# Minibinder variants against a CARD domain-containing protein from Astyanax mexicanus

The target was a CARD domain-containing protein from Astyanax mexicanus.

Target sequence: KILKPGPERSLPMKTVWFVTTHRNALIKGVSLVNPIADDLNELIGEEKYSIITECKTPQKQMRKIYSFLCGGQEIKRKFYESLLRHKPHLVADLTGAD

Starting binder sequence: PSKEERKILNEMAKELEEREQEVDKEFDKLAKILKKVLKLLAMENADQKKLDKALAKIEAGMMELQKIENSIMEIEDIVDELLNN

Structure prediction before any mutation:
């Protein structure tokens, strides 16, 4: 998908950049992943949802979410929105460190 | 698990660690390219050729990540089989 210049195009790319650049901090910083997986369920489907929720550690759960993000920008946007909803202070801290 | 199975599990753990390091490196590369894309998108007269090239690099990086993740899943399946059988 080719992006054209313009401010409306940069907003989705800022979301993609955020979740990409902060992967390690987010994996370490999210201790309760199931609410985030719940938010993603409609997009990823029940099979991938079960893979996430069946992982033994939150770190493995987050890594599985990240493996599914390669599938599209909509999943990345929903993941960012879910992070904002459930971990707003973590997102604010990471945004401020940018 | 037997002595041989423990050796195989240790080798698989090292392989998983190496693959996770490759994932980390690919995400770092992608983050740098994405930052360049954001700068280009903020410019009114962005060089479209540079933008297209950067987007192609992002796509290639996402494909490389998918290959690494597939390898991780294969290793995890082997580990699961050894531990559950």
């Amino acid at each position: 998908k080719i992006l054209k210049p313009g401010p409306e195009r940069s907003l989705p790319m800022k979301t993609v950049w955020f979740v990409t650049t902060h992967r390690n901090a987010l994996i370490k910083g999210v201790s309760l992943v199931n609410p985030i997986a719940d938010d993603l369920n409609e997009l990823i489907g029940e099979e991938k949802y079960s893979i996430i929720t069946e992982c033994k550690t939150p770190q493995k759960q987050m890594r599985k979410i990240y493996s599914f993000l390669c599938g599209g920008q909509e999943i990345k946007r929903k993941f960012y929105e879910s992070l904002l909803r459930h971990k707003p202070h973590l997102v604010a801290d990471l945004t401020g460190a940018d | 698990p037997s002595k041989e199975e423990r050796k195989i599990l240790n080798e698989m753990a090292k392989e998983l660690e190496e693959r996770e390091q490759e994932v980390d490196k690919e995400f770092d590369k992608l983050a740098k390219i994405l930052k360049k894309v954001l700068k280009l998108l903020a410019m009114e007269n962005a060089d479209q050729k540079k933008l297209d090239k950067a987007l192609a690099k992002i796509e290639a990086g996402m494909m490389e990540l998918q290959k690494i993740e597939n390898s991780i899943m294969e290793i995890e399946d082997i580990v699961d089989e050894l531990l559950n059988n």

All structures and outcomes described here were predicted by computation, and none was measured in an experiment.

## Variant 1: F27E

F27E, in the binder's first helix, made predicted binding much weaker than that of the starting design, which served as the parent sequence. The phenylalanine had rested against target T20, R23 and Y66, whereas the glutamate variant could not be placed reliably on the target. Although a nearby arginine might seem to invite an acid, this site probably depended on the broad, nonpolar face of a ring. The edit was dropped.

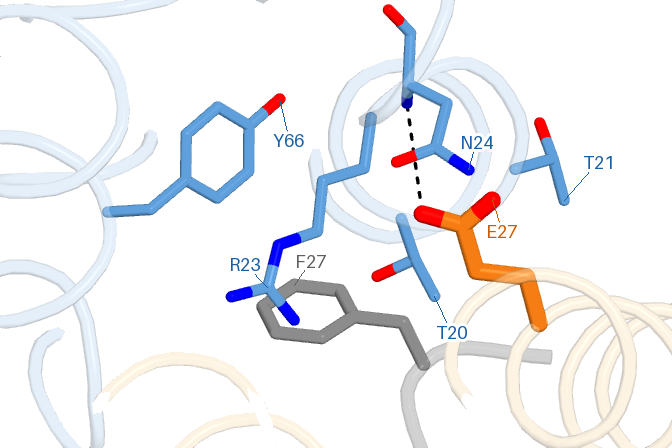
F27E near target T20, R23 and Y66, with the old side chain in gray, the new one in orange and target residues in blue. Only one of the repeated predictions is pictured each time, with dashes for its possible hydrogen bonds; the text follows the consensus of the predictions, so the two can differ.

## Variant 2: L34N

With L34N, also in the first helix, the design was a far poorer predicted binder and was set aside. The leucine had nestled against target V16, W17 and T20, and no dependable binding arrangement emerged without it. Asparagine is similar in size but polar and less favorable in a helix, so it probably covered this largely hydrophobic patch poorly.

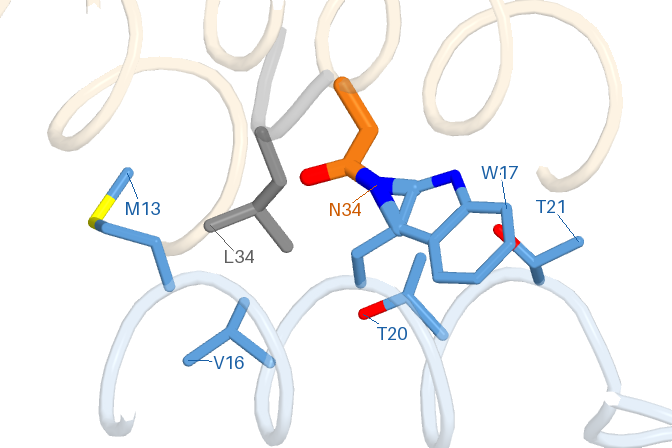
L34N beside target V16, W17 and T20.

## Variant 3: L30F

The first-helix edit L30F weakened predicted binding greatly and was not kept. The leucine had only grazed target T20, yet phenylalanine left the binder's placement uncertain. Such a light contact did little to explain the loss, though the larger, rigid ring may have crowded the interface or the binder's own helices.

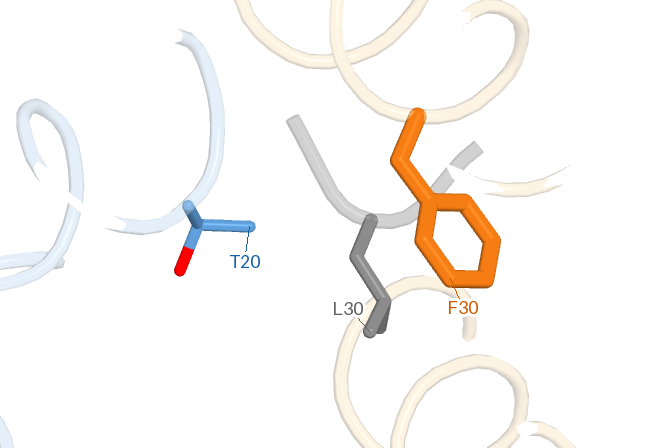
L30F next to target T20.

## Variant 4: E20K

Reversing a charge on the first helix with E20K gave a much poorer predicted binder, so the parent sequence stood. The glutamate had formed salt bridges with target R23 and R63. The lysine variant had no well-defined position on the target, plausibly because attraction to those arginines had turned into repulsion.

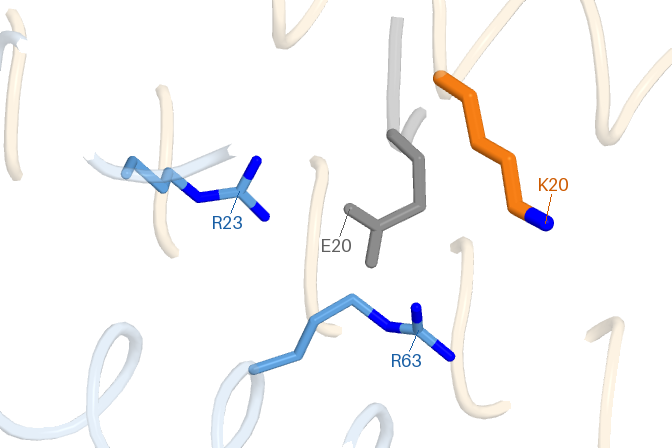
E20K with target R23 and R63.

## Variant 5: A31L/L38F/L41F

A31L/L38F/L41F enlarged three side chains along the first helix, and predicted binding was far weaker. Binder A31 had sat against target T21 and made a backbone hydrogen bond to target W17. Binder L38 had covered target S10, M13, K14 and W17, while binder L41 had met target P5, R9, S10 and M13.

The variant yielded no trustworthy complex and was discarded. All three positions stayed hydrophobic, which suggested a problem of size or shape, but no single edit could be blamed.

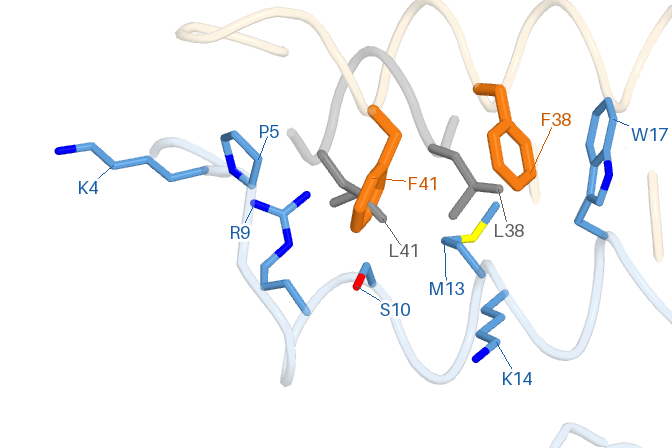
L38F and L41F among target P5, R9, S10, M13, K14 and W17.

## Variant 6: A31N

A31N alone produced a far poorer predicted binder and was not carried forward. Alanine had fitted close to target W17 and T21, but with asparagine the binding geometry was unresolved. Limited room at this position would account for the result and would also fit the loss seen when leucine was tried there alongside other edits.

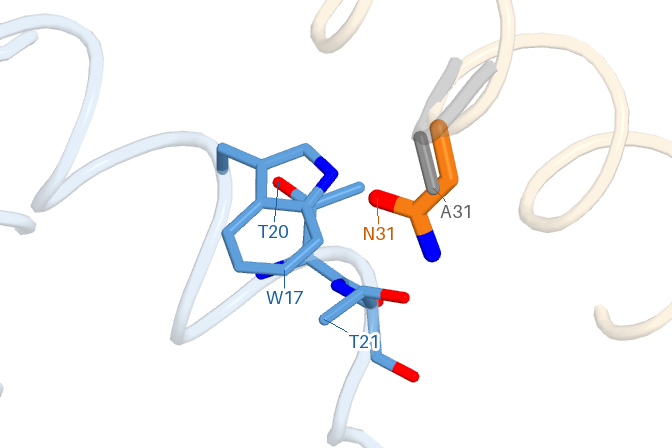
A31N laid onto the parent sequence's pose, near target W17, T20 and T21.

## Variant 7: E69N

With E69N, in the second helix, predicted binding became much weaker, and the edit was rejected. The glutamate had leaned on target S67. Asparagine kept that contact and added a hydrogen bond to the same residue's backbone, but on the other helix binder L41 lost its hold on target P5, S10 and M13. The new bond may have come at the expense of how the rest of the binder was seated.

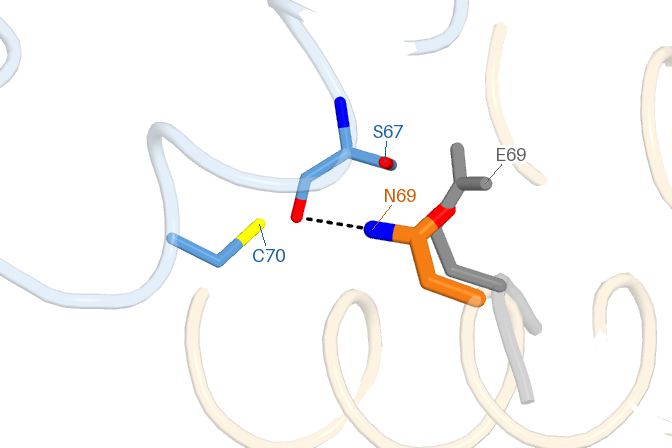
E69N beside target S67 and C70.

## Variant 8: E69Q

E69Q, at the same position, gave a far better predicted binder, which became the parent sequence. Glutamine lay against target S67 as glutamate had, and binder L41 gave up only its contact with target P5. These contacts did not explain the gain. One possibility was that the site favored a neutral amide with the reach of glutamate, since the shorter asparagine had also removed the charge and fared badly.

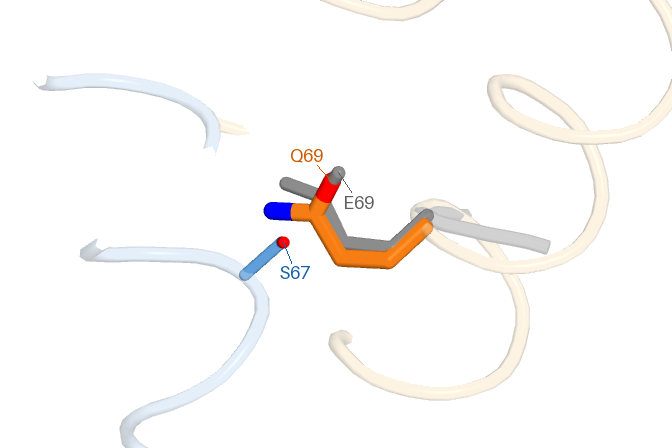
E69Q beside target S67.

## Variant 9: M73V

M73V, in the second helix, left predicted binding much weaker than that of the new parent sequence and was dropped. Methionine had brushed target K64, while valine made no lasting contact with the target. Binder E20 gained a salt bridge with target R63, so the contacts offered little reason for so large a loss. Valine's branching close to the backbone, which suits helices poorly, may have contributed.

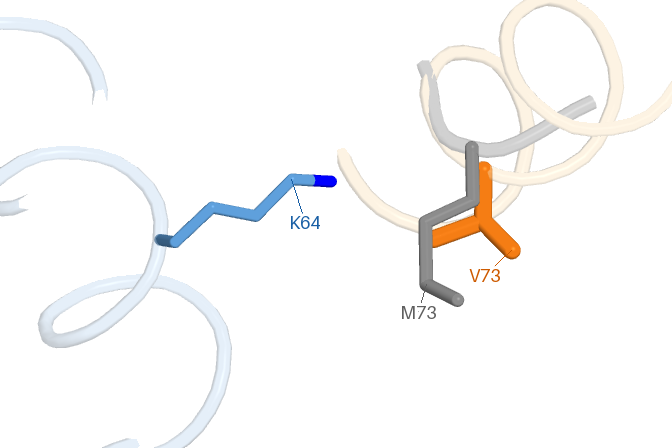
M73V near target K64.

## Variant 10: E20Q/A46Q/D52L

The combination E20Q/A46Q/D52L was a much poorer predicted binder and did not replace the parent sequence. Binder E20 had formed a salt bridge with target R23 and rested against target R63. Neither binder A46, in the loop, nor binder D52, in the second helix, had engaged the target consistently. The variant could not be positioned with any certainty. Loss of the charge at position 20 was a plausible cause, in line with E20K, but was not tested separately.

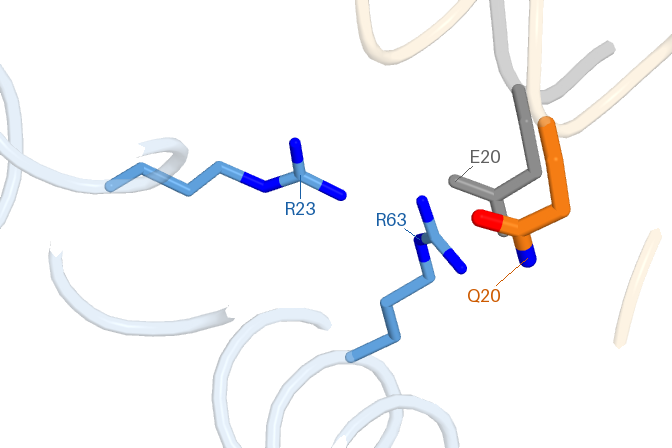
E20Q with target R23 and R63.

## Variant 11: F27E

F27E was tried again, now with Q69 in the binder, and predicted binding was far weaker. The ring had still been lying against target T20, R23 and Y66, and its replacement once more left no credible complex. The improvement on the second helix apparently could not make up for an acid at this site, and the edit was discarded.

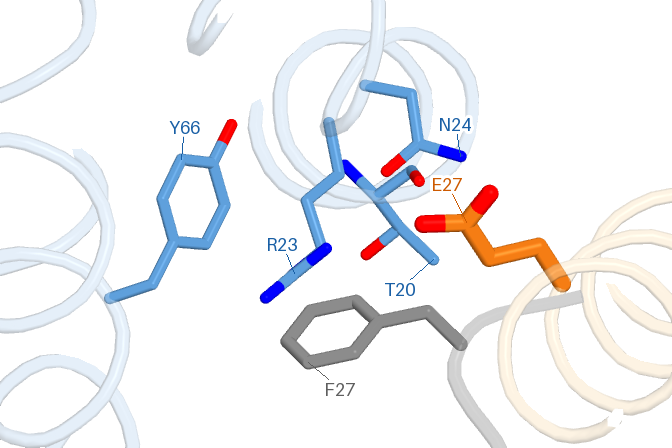
F27E among target T20, R23, N24 and Y66.

## Variant 12: F27Y/E59D/M62F

F27Y/E59D/M62F strengthened predicted binding, and all three edits joined E69Q in the parent sequence. Binder Y27 preserved the ring's contacts with target T20, R23 and Y66. In the second helix, position 59 had no persistent target contact with either acid. Binder M62 had only skimmed target C70 and K76, whereas F62 settled against target V16 and K76. Binder Q66 also came to rest on target C70.

Fuller packing by the second helix was a reasonable explanation, although the edits came together and none could be credited alone.

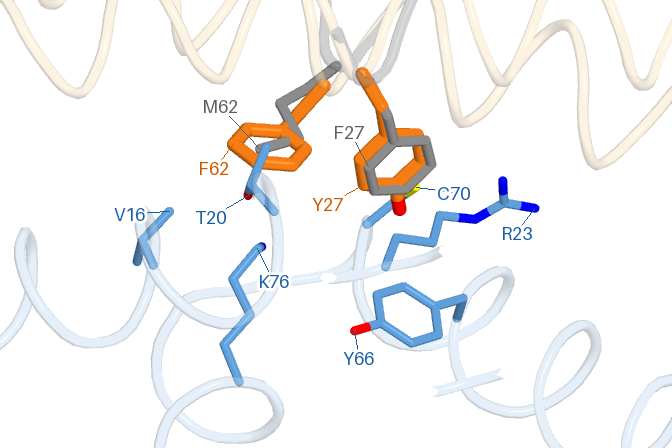
F27Y and M62F with target V16, T20, R23, Y66, C70 and K76.

## Variant 13: L55Y

L55Y, in the second helix, left predicted binding essentially unchanged, so the parent sequence was retained. Tyrosine made fuller contact with target M13, which leucine had scarcely reached. However, binder L41 lost contact with that methionine, and binder Q66 came away from target C70. The larger ring seemed to redistribute the packing without adding to it.

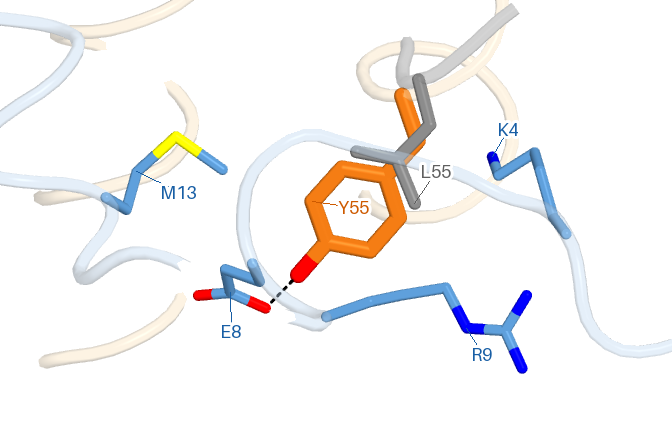
L55Y near target K4, E8, R9 and M13.

## Variant 14: L38Y

L38Y, in the first helix, made the design a far poorer predicted binder and was not adopted. Tyrosine retained the leucine's contacts with target M13, K14 and W17 and added hydrogen bonds to the backbone of target M13 and K14. Farther along the helix, binder D24 gained a salt bridge with target R63, while binder E20 lost its bridge with target R23.

The ring may have been too bulky for the helix to sit as before, a reading also compatible with the variant containing L38F. As with E69N, added hydrogen bonding did not mean stronger predicted binding.

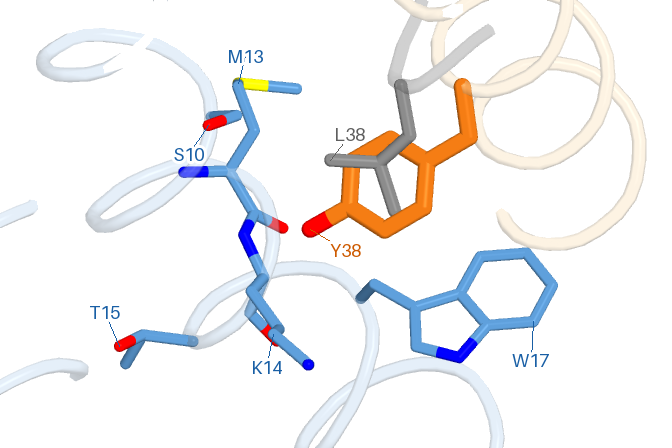
L38Y beside target M13, K14 and W17.

## Variant 15: N10E

N10E, early in the first helix, gave about as good a predicted binder as the parent sequence, which stayed in place. Neither side chain held a stable contact with the target, which probably explained the tolerance. The contact between binder Q66 and target C70 disappeared at no evident cost.

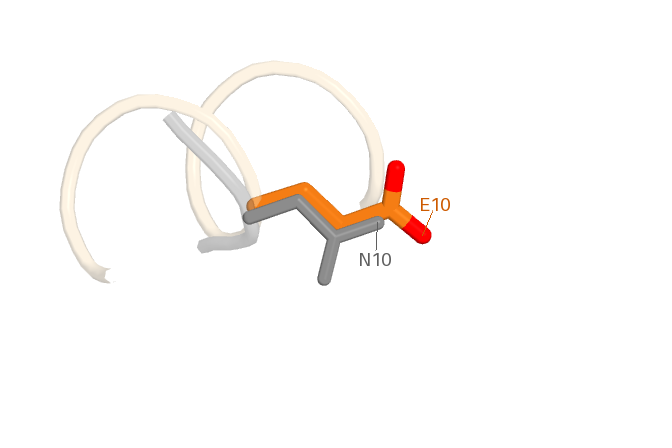
N10E, with no target residue close enough to be drawn.

## Variant 16: L41K/Q69D/E76Q

With L41K/Q69D/E76Q, predicted binding was weaker, and the edits were dropped. Binder L41 had spanned target P5, R9, S10 and M13, but lysine kept only a glancing contact with that methionine. Binder D69 still met target S67, and binder Q76 formed a hydrogen bond to target K64 in place of the glutamate's salt bridge. Binder Q66 lost contact with target C70. Reduced hydrophobic coverage, a short acid at position 69 and the missing charge pair could each have contributed.

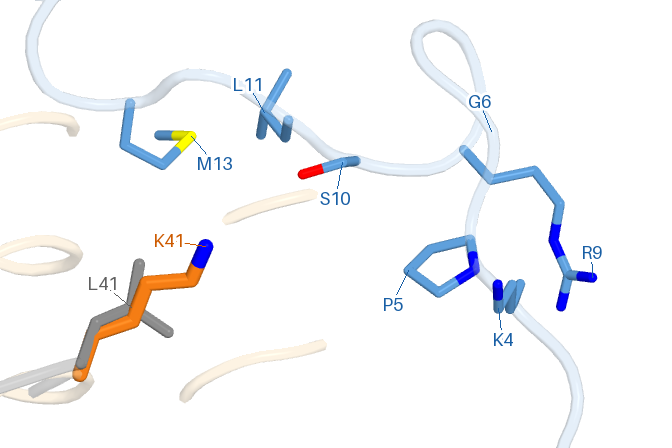
L41K near target P5, R9, S10 and M13.

## Variant 17: E20N/L55D/E76Y

E20N/L55D/E76Y resulted in much weaker predicted binding and was rejected. Binder E20 and E76 had formed salt bridges with target R23 and K64, respectively. In their place, N20 only grazed target R63, and Y76 found no regular partner on the target. Position 55 traded a light touch on target M13 for contacts with target K1 and L3, the binder shifted, and its Q66 left target C70. Removing both acids may have let the binder slide, though their effect could not be separated from that of L55D.

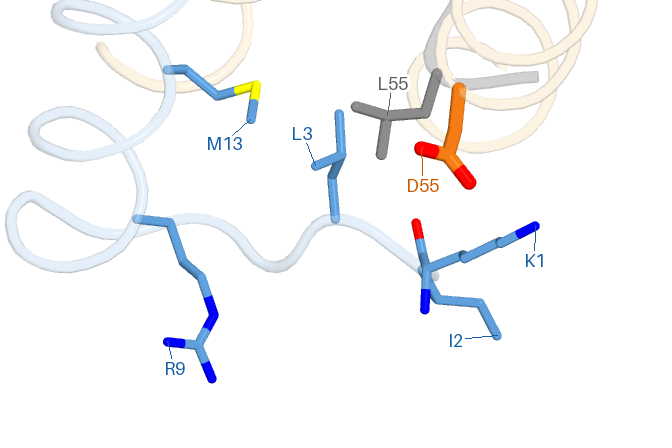
L55D with target K1, L3 and M13.

## Variant 18: Y27S/A46L/Q69M

The Y27S/A46L/Q69M variant was a far poorer predicted binder and was not kept. In the parent sequence, Y27 had lain against target T20, R23 and Y66, A46 had just reached target P5, and Q69 had met target S67. After the edits, no reliable placement was found. Loss of the ring at position 27 was a likely contributor, given both F27E results, but the other edits may also have mattered.

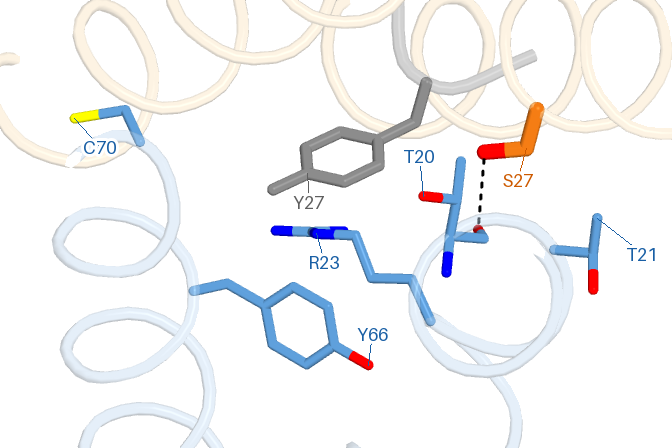
Y27S near target T20, R23 and Y66.

## The final design and what the target favored

The best design was variant 12, which carried F27Y/E59D/M62F/E69Q relative to the start. It was a far better predicted binder than the starting design, and its interface was modelled with confidence.

Final binder sequence: PSKEERKILNEMAKELEEREQEVDKEYDKLAKILKKVLKLLAMENADQKKLDKALAKIDAGFMELQKIQNSIMEIEDIVDELLNN

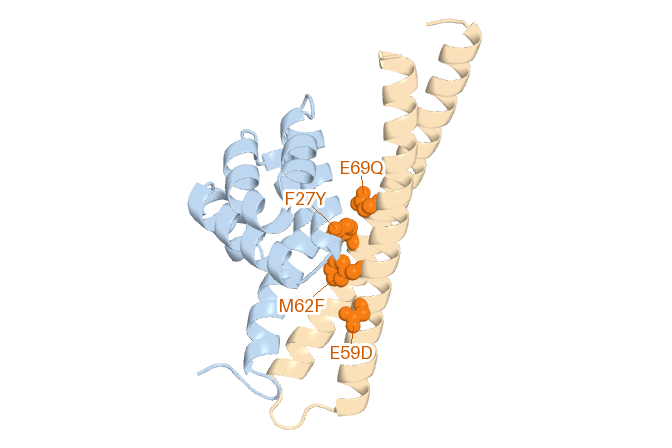
The whole final complex, with the target in pale blue, the binder in pale orange and side chains that differ from the start as orange spheres.

The predictions favored a first helix that laid a closely fitted hydrophobic face along target M13, V16, W17, T20 and T21. On the binder, that meant a small alanine at 31 and aliphatic side chains at 34, 37, 38 and 41, with K35 also resting on target W17. Binder position 27 favored an aromatic ring, phenylalanine or tyrosine, against target T20, R23 and Y66. Beside it, acids at binder positions 20 and 24 paired with target R23.

On the second helix, glutamine at 69, against target S67, was the only gain traced to a single edit, and methionine was preferred to valine at 73. Binder F62 against target V16 and K76, and binder E76 paired with target K64, had support only from combined edits. Binder L65 and Q66 covered target C70, although the Q66 contact appeared dispensable.

The predictions argued against an acid at binder position 27, a positive charge at 20, asparagine at 31, 34 or 69, and aromatic bulk at 30 or 38. Overall, they favored keeping the snug nonpolar fit and its flanking salt bridges over adding larger side chains or extra hydrogen bonds that disturbed them.